# Fitting a minibinder to a PqqD family protein

This site on a PqqD family protein from Phocaeicola poses a mixed chemical problem. A binder must cover hydrophobic side chains on both helices and strands, satisfy exposed backbone groups, and accommodate the charges scattered among them.

Target sequence: MKNDKIRPKNGLQLRKIGDRYMIVDSVDGATNLCDVYSLNRTAARIWEYIGENASTFDELAGWLCDTYAVEKETLTRDLERLLVQWETEGLITLIPNG

Starting minibinder, 73 residues: SEYEFPFEFKRFPVEDIEEFFETIIEILRNADDDDEDLRKQVTEFIQDLIEHAEKNGNEWADVAKIFLEIIEQ

Structure prediction before any mutation:
Amino acid sequence: MKNDKIRPKNGLQLRKIGDRYMIVDSVDGATNLCDVYSLNRTAARIWEYIGENASTFDELAGWLCDTYAVEKETLTRDLERLLVQWETEGLITLIPNG
Amino acid sequence: SEYEFPFEFKRFPVEDIEEFFETIIEILRNADDDDEDLRKQVTEFIQDLIEHAEKNGNEWADVAKIFLEIIEQ
């Protein structure tokens, strides 16, 4: 559903290392393996935003358009790609908005 | 422009932990030698990784400890 709220999975923390940001994710299963993820500053701002404000895609895109001077079509494509990556890695939770 | 494109996102699987350490070395190499905040950020992050690895019995904990000793020298 397009109206789902998007938030980070519980227990993940974003750590700044120089000009990059890192997340450690403990993979549940037969072994408790840990993957590490690297984000640039712009991706990290989005991560922090949805951590404080569980947001729909449209709300998040609106916030980004208000914050940056960029074309909506380009921003929307890039944001969708990023969120699909995060969902594929199991880093975000979709919460039905109703 | 204030907006940085593209959004960058990279996964370092646990089996490729050495690639992650190489990334940390590059970050340290590109920084000022006296950046104490960066050294603290790196040290704390690697210590957290070691704690997770030891809690779960992962073999790479020993590799991470060696890496930490090298960067702390």
């Amino acid at each position: 559903m397009k109206n789902d709220k998007i938030r980070p999975k519980n227990g993940l923390q974003l750590r700044k290392i120089g000009d990059r940001y890192m997340i450690v994710d403990s993979v549940d299963g037969a072994t408790n393996l840990c993957d590490v993820y690297s984000l640039n500053r712009t991706a990290a701002r989005i991560w922090e935003y949805i951590g404080e404000n569980a947001s729909t895609f449209d709300e998040l895109a609106g916030w980004l358009c208000d914050t940056y001077a960029v074309e909506k079509e380009t921003l929307t494509r890039d944001l969708e790609r990023l969120l699909v990556q995060w969902e594929t890695e199991g880093l975000i939770t979709l919460i039905p908005n109703g | 422009s204030e907006y940085e494109f593209p959004f960058e996102f990279k996964r370092f699987p646990v089996e490729d932990i050495e690639e992650f350490f190489e990334t940390i070395i590059e970050i340290l190499r590109n920084a000022d030698d006296d950046d104490e905040d960066l050294r603290k950020q790196v040290t704390e992050f690697i210590q957290d990784l070691i704690e997770h690895a030891e809690k779960n019995g992962n073999e790479w904990a020993d590799v991470a400890k060696i890496f930490l000793e090298i960067i702390e020298q």

All structures and binding outcomes here come from computation, and none has been measured.

Initially, the binder's N-terminal loop lies against the target's helices, its strand pairs with a target strand, and its first two helices cover the target's sheet. Each variant is made from the parent sequence, meaning the best design so far. Target residues are labelled as such, and all others belong to the binder.

## p.Lys10Tyr + p.Arg11Phe + p.Ile27Phe + p.His52Gln

This variant underperforms the parent sequence in silico. On the strand, Tyr10 keeps its backbone hydrogen bond, but Phe11 cannot reproduce arginine's salt bridges to target Asp35 and Glu89. That is a plausible cost, although position 27 also loses target Arg20.

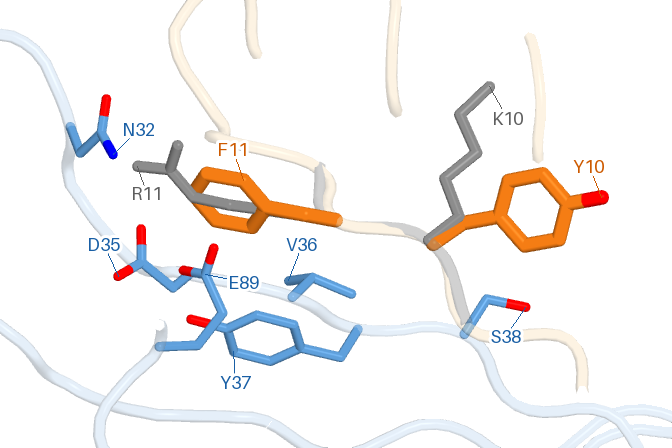
Swaps p.Arg11Phe + p.Lys10Tyr near target Asp35, Tyr37 and Glu89, with old side chains gray, new ones orange and target residues blue. Dashes in these pictures mark polar contacts in a single prediction; the discussion ignores those that don't recur across predictions.

## p.Phe20Leu + p.Leu38Ile + p.Leu49Ile + p.His52Lys

Computed binding is essentially unchanged, so the parent sequence stays. In the helices, Leu20 loses target Met22 and Ile38 shifts from target Ile17 to Gly18, while Lys52 finds target Val24 and Ser26. Losses and gains may cancel.

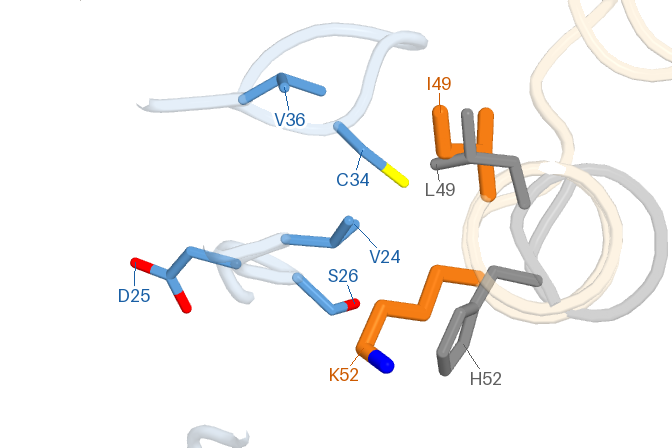
Swaps p.His52Lys + p.Leu49Ile near target Val24, Ser26 and Val36.

## p.Phe5Tyr + p.Glu8Asp + p.Pro13Ala + p.Glu44Ala

Computed binding goes down sharply. Loop residue Phe5 rests on target Leu75 and Asp78, whereas Tyr5 finds no lasting partner here. Asp8 preserves the backbone bonds to target Asn40, and Ala44 removes a charge near target Arg15. No single swap can be blamed.

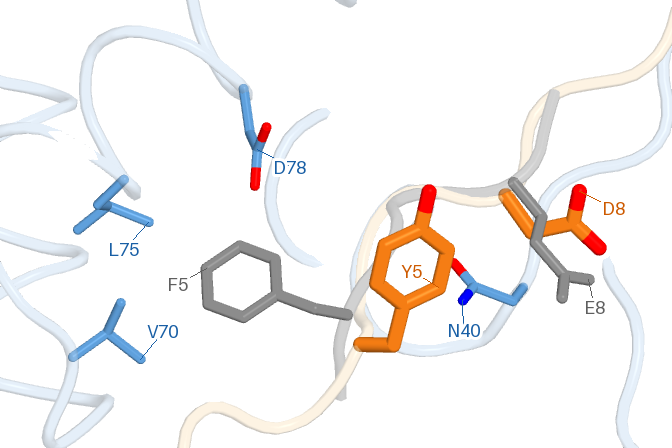
Swaps p.Glu8Asp + p.Phe5Tyr with target Asn40, Leu75 and Asp78.

## p.Tyr3Gln + p.Glu4Arg + p.Phe20Gln

These swaps are predicted to weaken binding. Gln3 gives up the ring that covers target Tyr68, Val70 and Leu75, and reversing the charge at position 4 breaks a salt bridge to target Arg41. Both probably loosen the loop, while Gln20 sets a polar group against target Val36.

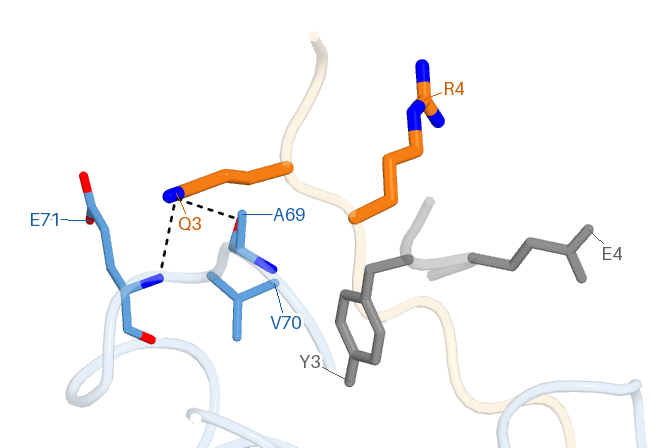
Swaps p.Tyr3Gln + p.Glu4Arg near target Val70, with the old binder overlaid on the new pose.

## p.Val14Ile + p.Leu28Ala

The pair underperforms badly in silico, and no reliable complex emerges. In the parent sequence, Val14 touches target Leu33, while Leu28 in the first helix has no stable target contact. Shortening it might disturb the binder's own packing, but the contacts cannot establish that.

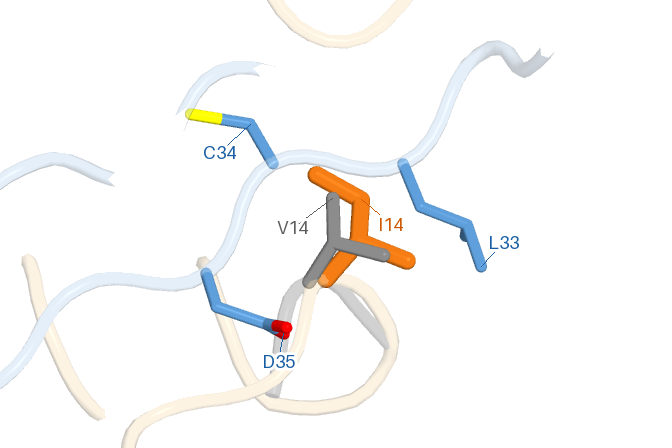
Swap p.Val14Ile with target Leu33, Cys34 and Asp35.

## p.Pro6Gly + p.Phe12Tyr + p.Val14Ile + p.Phe45Leu

Computed binding goes up, and all four swaps enter the parent sequence. Tyr12 keeps its strand pairing with target Val36 and also reaches target Ser38. Gly6 may relax the loop, since neighbouring Phe5 and Phe7 gain contacts. Leu45 covers less than phenylalanine but retains target Ile17 and Val24. Credit cannot be divided, though the presence of Ile14 here points to Ala28 as the previous variant's likelier problem.

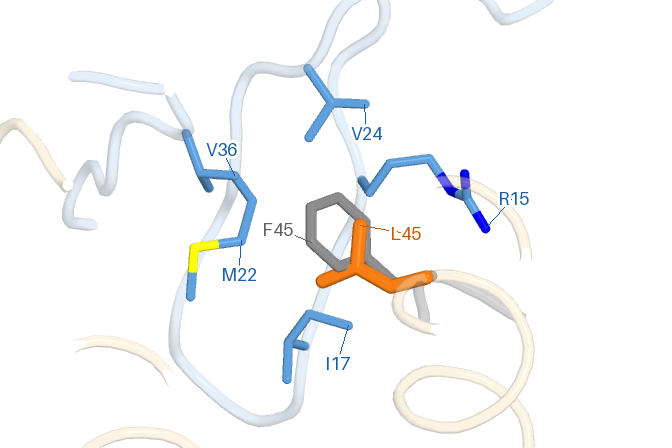
Swap p.Phe45Leu with target Ile17, Met22 and Val24.

## p.Asp37Glu + p.Gln41Asp

This variant outperforms the parent sequence in silico and replaces it. Local contacts in the second helix do not explain why: Glu37 has no regular partner, and Asp41 loses glutamine's hydrogen bond to target Gly18. Farther away, Glu2 gains a salt bridge to target Arg45.

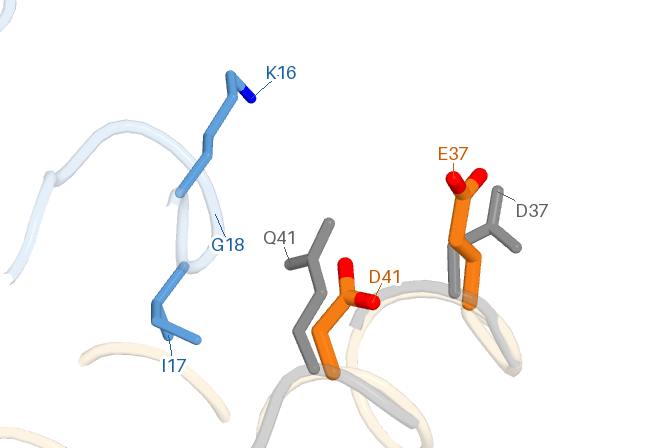
Swaps p.Gln41Asp + p.Asp37Glu with target Lys16, Ile17 and Gly18.

## p.Lys10Pro + p.Asp48Tyr

Binding is predicted to weaken greatly. Proline lacks an amide hydrogen, and position 10 loses its backbone bond to target Ser38. Tyr48 reaches target Val24 and Asp25 but forfeits the salt bridge to target Arg15. Either loss could account for the drop.

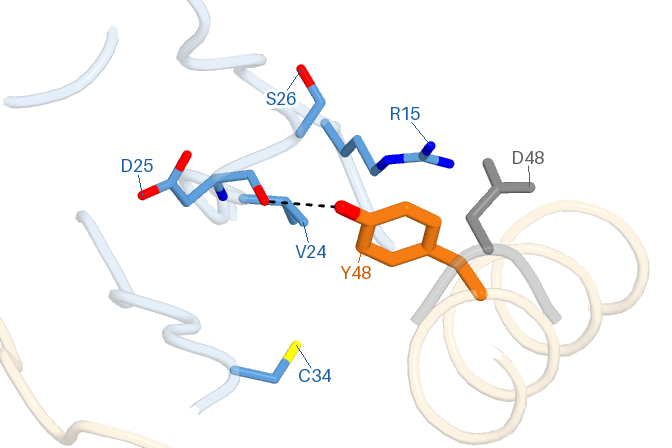
Swap p.Asp48Tyr near target Arg15, Val24 and Asp25.

## p.Pro13Leu + p.Phe20Gln + p.Glu26Asp + p.Asp48His

Computed binding falls steeply, and the binder cannot be placed with confidence. The swaps alter both helical partners of target Arg20 and Arg15, namely Glu26 and Asp48, and make hydrophobic position 20 polar. Any of these could contribute.

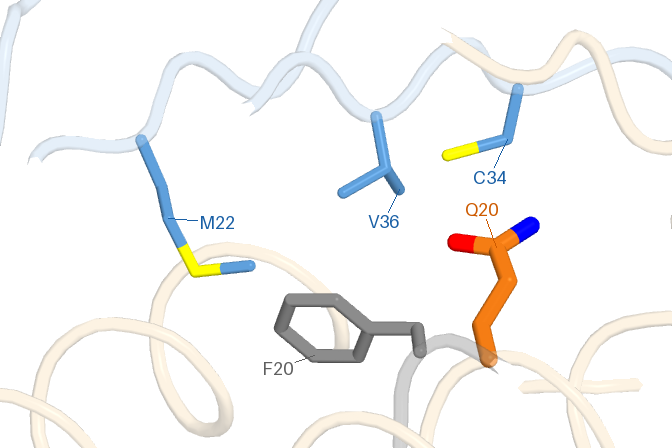
Swap p.Phe20Gln with target Met22, Cys34 and Val36.

## p.Glu2Asn + p.Phe5Tyr + p.Ile27Thr

In silico, this combination underperforms. Neutral Asn2 loses the salt bridges to target Arg41 and Arg45, and the smaller, more polar Thr27 only grazes target Ile17 and Arg20. Position 5 makes little contact before or after, so the other swaps are likelier causes.

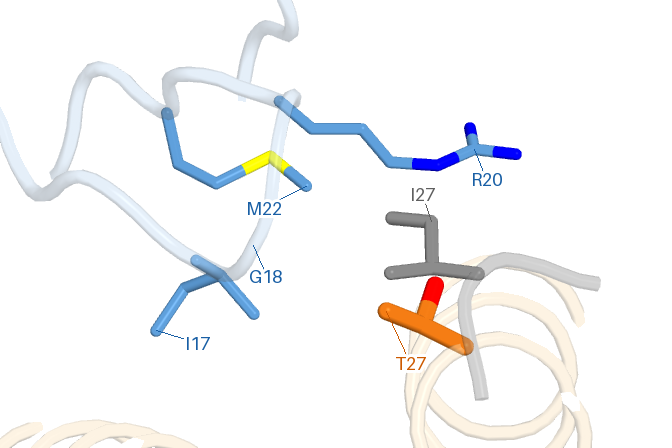
Swap p.Ile27Thr near target Ile17 and Arg20.

## p.Tyr12Arg + p.Lys55Arg

Predicted binding is much weaker, with no dependable bound arrangement. Tyr12 lies on target Val36, a hydrophobic surface poorly suited to a charge. Since Lys55 only brushes the target, the strand swap is the stronger suspect.

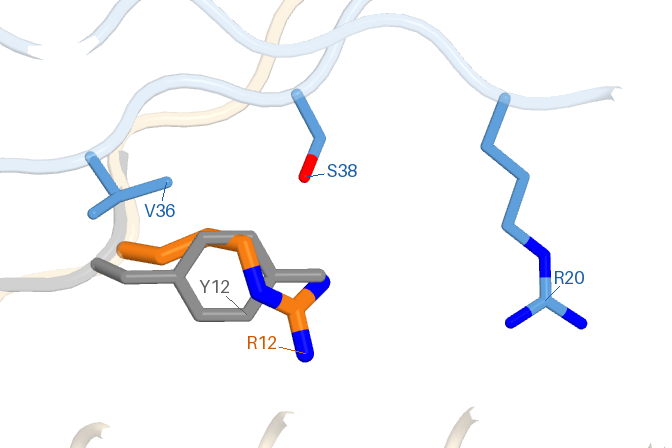
Swap p.Tyr12Arg with target Arg20, Val36 and Ser38.

## p.Phe9His + p.Leu38His

This variant underperforms by a wide margin in silico, and its placement is uncertain. Phe9 normally fills a pocket lined by target Tyr37, Leu39, Leu82, Trp86 and Leu91, while Leu38 covers target Ile17. Histidine is probably too polar for one or both sites.

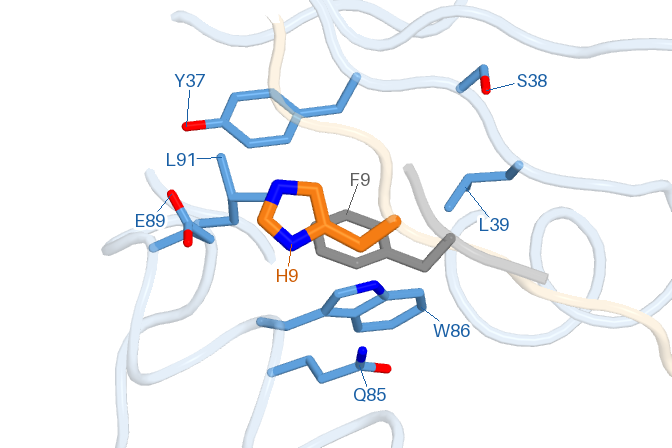
Swap p.Phe9His near target Tyr37, Leu39 and Trp86, with the variant overlaid on the earlier pose.

## p.Arg11Val + p.Leu38Pro + p.Leu49Phe

Computed binding goes down. Val11 still touches target Tyr37 but, like Phe11 earlier, forms no salt bridges, again suggesting that the charge matters. Pro38 also leaves target Ile17, and the bulkier Phe49 moves from target Val36 to Asn32 and Leu33.

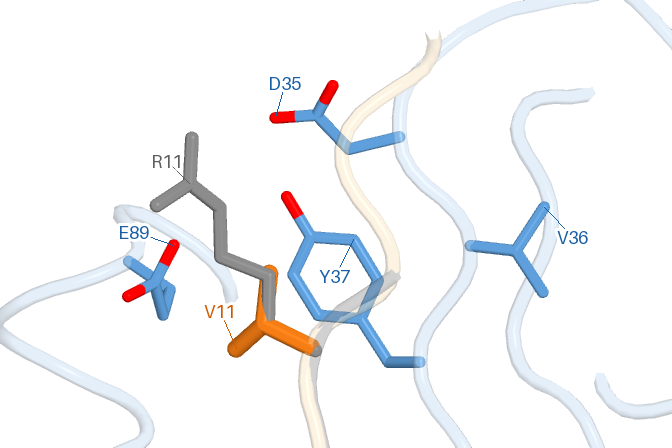
Swap p.Arg11Val near target Asp35, Tyr37 and Glu89.

## p.Tyr3Phe + p.Phe7Trp + p.Glu26Gln + p.Lys55Gln

Together these are predicted to weaken binding. Phe3 loses tyrosine's hydrogen bond to target Asp78, and Gln26 loses the salt bridge to target Arg20. Trp7 occupies much the same pocket between the target's helices, but Phe9 slips off target Leu82, perhaps through crowding.

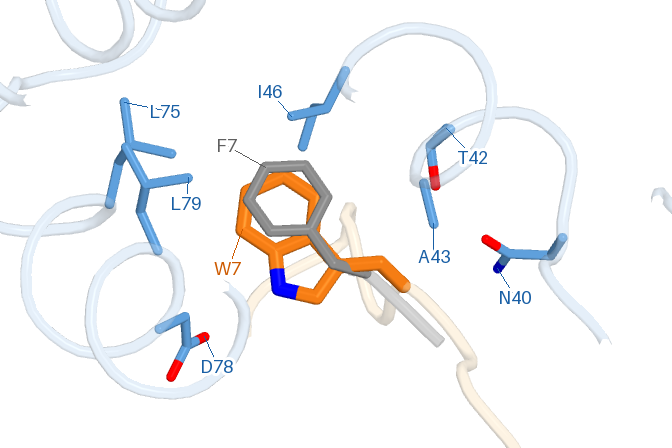
Swap p.Phe7Trp among target Ile46, Leu75 and Leu79.

## p.Phe5Tyr + p.Asp48Glu + p.His52Lys

Binding is predicted to strengthen, and all three swaps are kept. Tyr5 now lies against target Tyr68, Val70 and Leu75 and hydrogen-bonds to target Asp78. The longer Glu48 holds target Arg15 while reaching target Val24, whose backbone accepts a hydrogen bond from Lys52. Tyr5 and Lys52 both appear in earlier variants that bring no gain, so their value may depend on context.

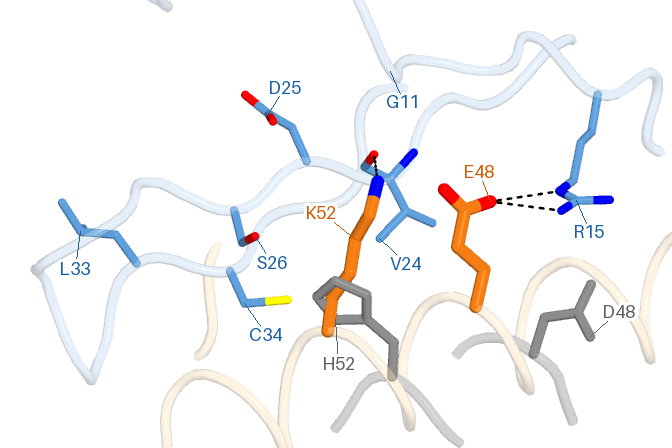
Swaps p.His52Lys + p.Asp48Glu near target Arg15, Val24 and Ser26.

## p.Ala31Ser + p.Leu38Thr + p.Asn58Ser

Computed binding drops far below that of the parent sequence. Loop positions 31 and 58 have little target contact to lose. Thr38 shifts from target Ile17 to Gly18, Val42 also loses target Ile17, and Ile24 loses target Met22, suggesting that the hydrophobic cover over the sheet opens.

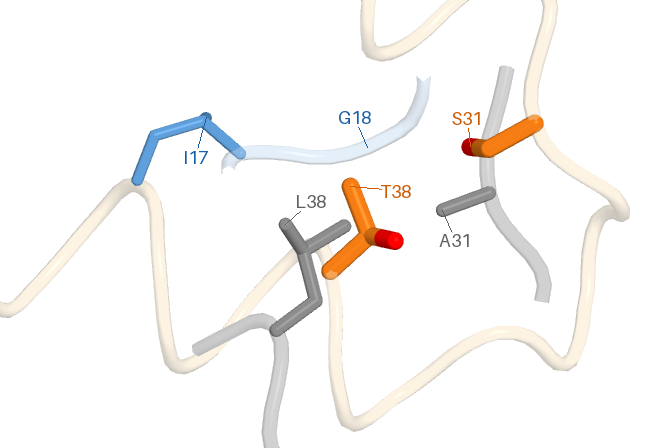
Swaps p.Leu38Thr + p.Ala31Ser with target Ile17 and Gly18.

## The resulting design

The best design carries p.Phe5Tyr + p.Pro6Gly + p.Phe12Tyr + p.Val14Ile + p.Asp37Glu + p.Gln41Asp + p.Phe45Leu + p.Asp48Glu + p.His52Lys. It far outperforms the start in silico, and its interface is predicted with confidence.

Final sequence: SEYEYGFEFKRYPIEDIEEFFETIIEILRNADDDDEELRKDVTELIQELIEKAEKNGNEWADVAKIFLEIIEQ

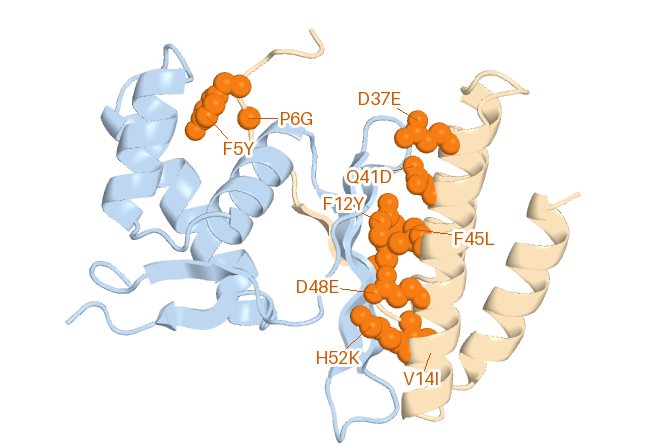
The final complex, with the target pale blue, the binder pale orange and changed side chains as orange spheres.

## What this target wants

Because the swaps come in groups, preferences at single positions remain inferences. Against the target's helices, the predictions favor aromatic rings: phenylalanine at 7 and 9 and, in the final context, tyrosine at 5 beside a flexible Gly6. They favor intact backbone pairing from positions 8, 10 and 12 to target Asn40, Ser38 and Val36, with an aromatic at 12 and Arg11 bridging target Asp35 and Glu89.

Over the sheet, they favor hydrophobic side chains at 20, 24, 27, 38, 42, 45 and 49, covering target Ile17, Met22, Val24 and Val36, plus an acid at 48 for target Arg15. They argue against proline in the strand, polar replacements at the hydrophobic anchors, removing salt bridges and, more tentatively, trimming Leu28.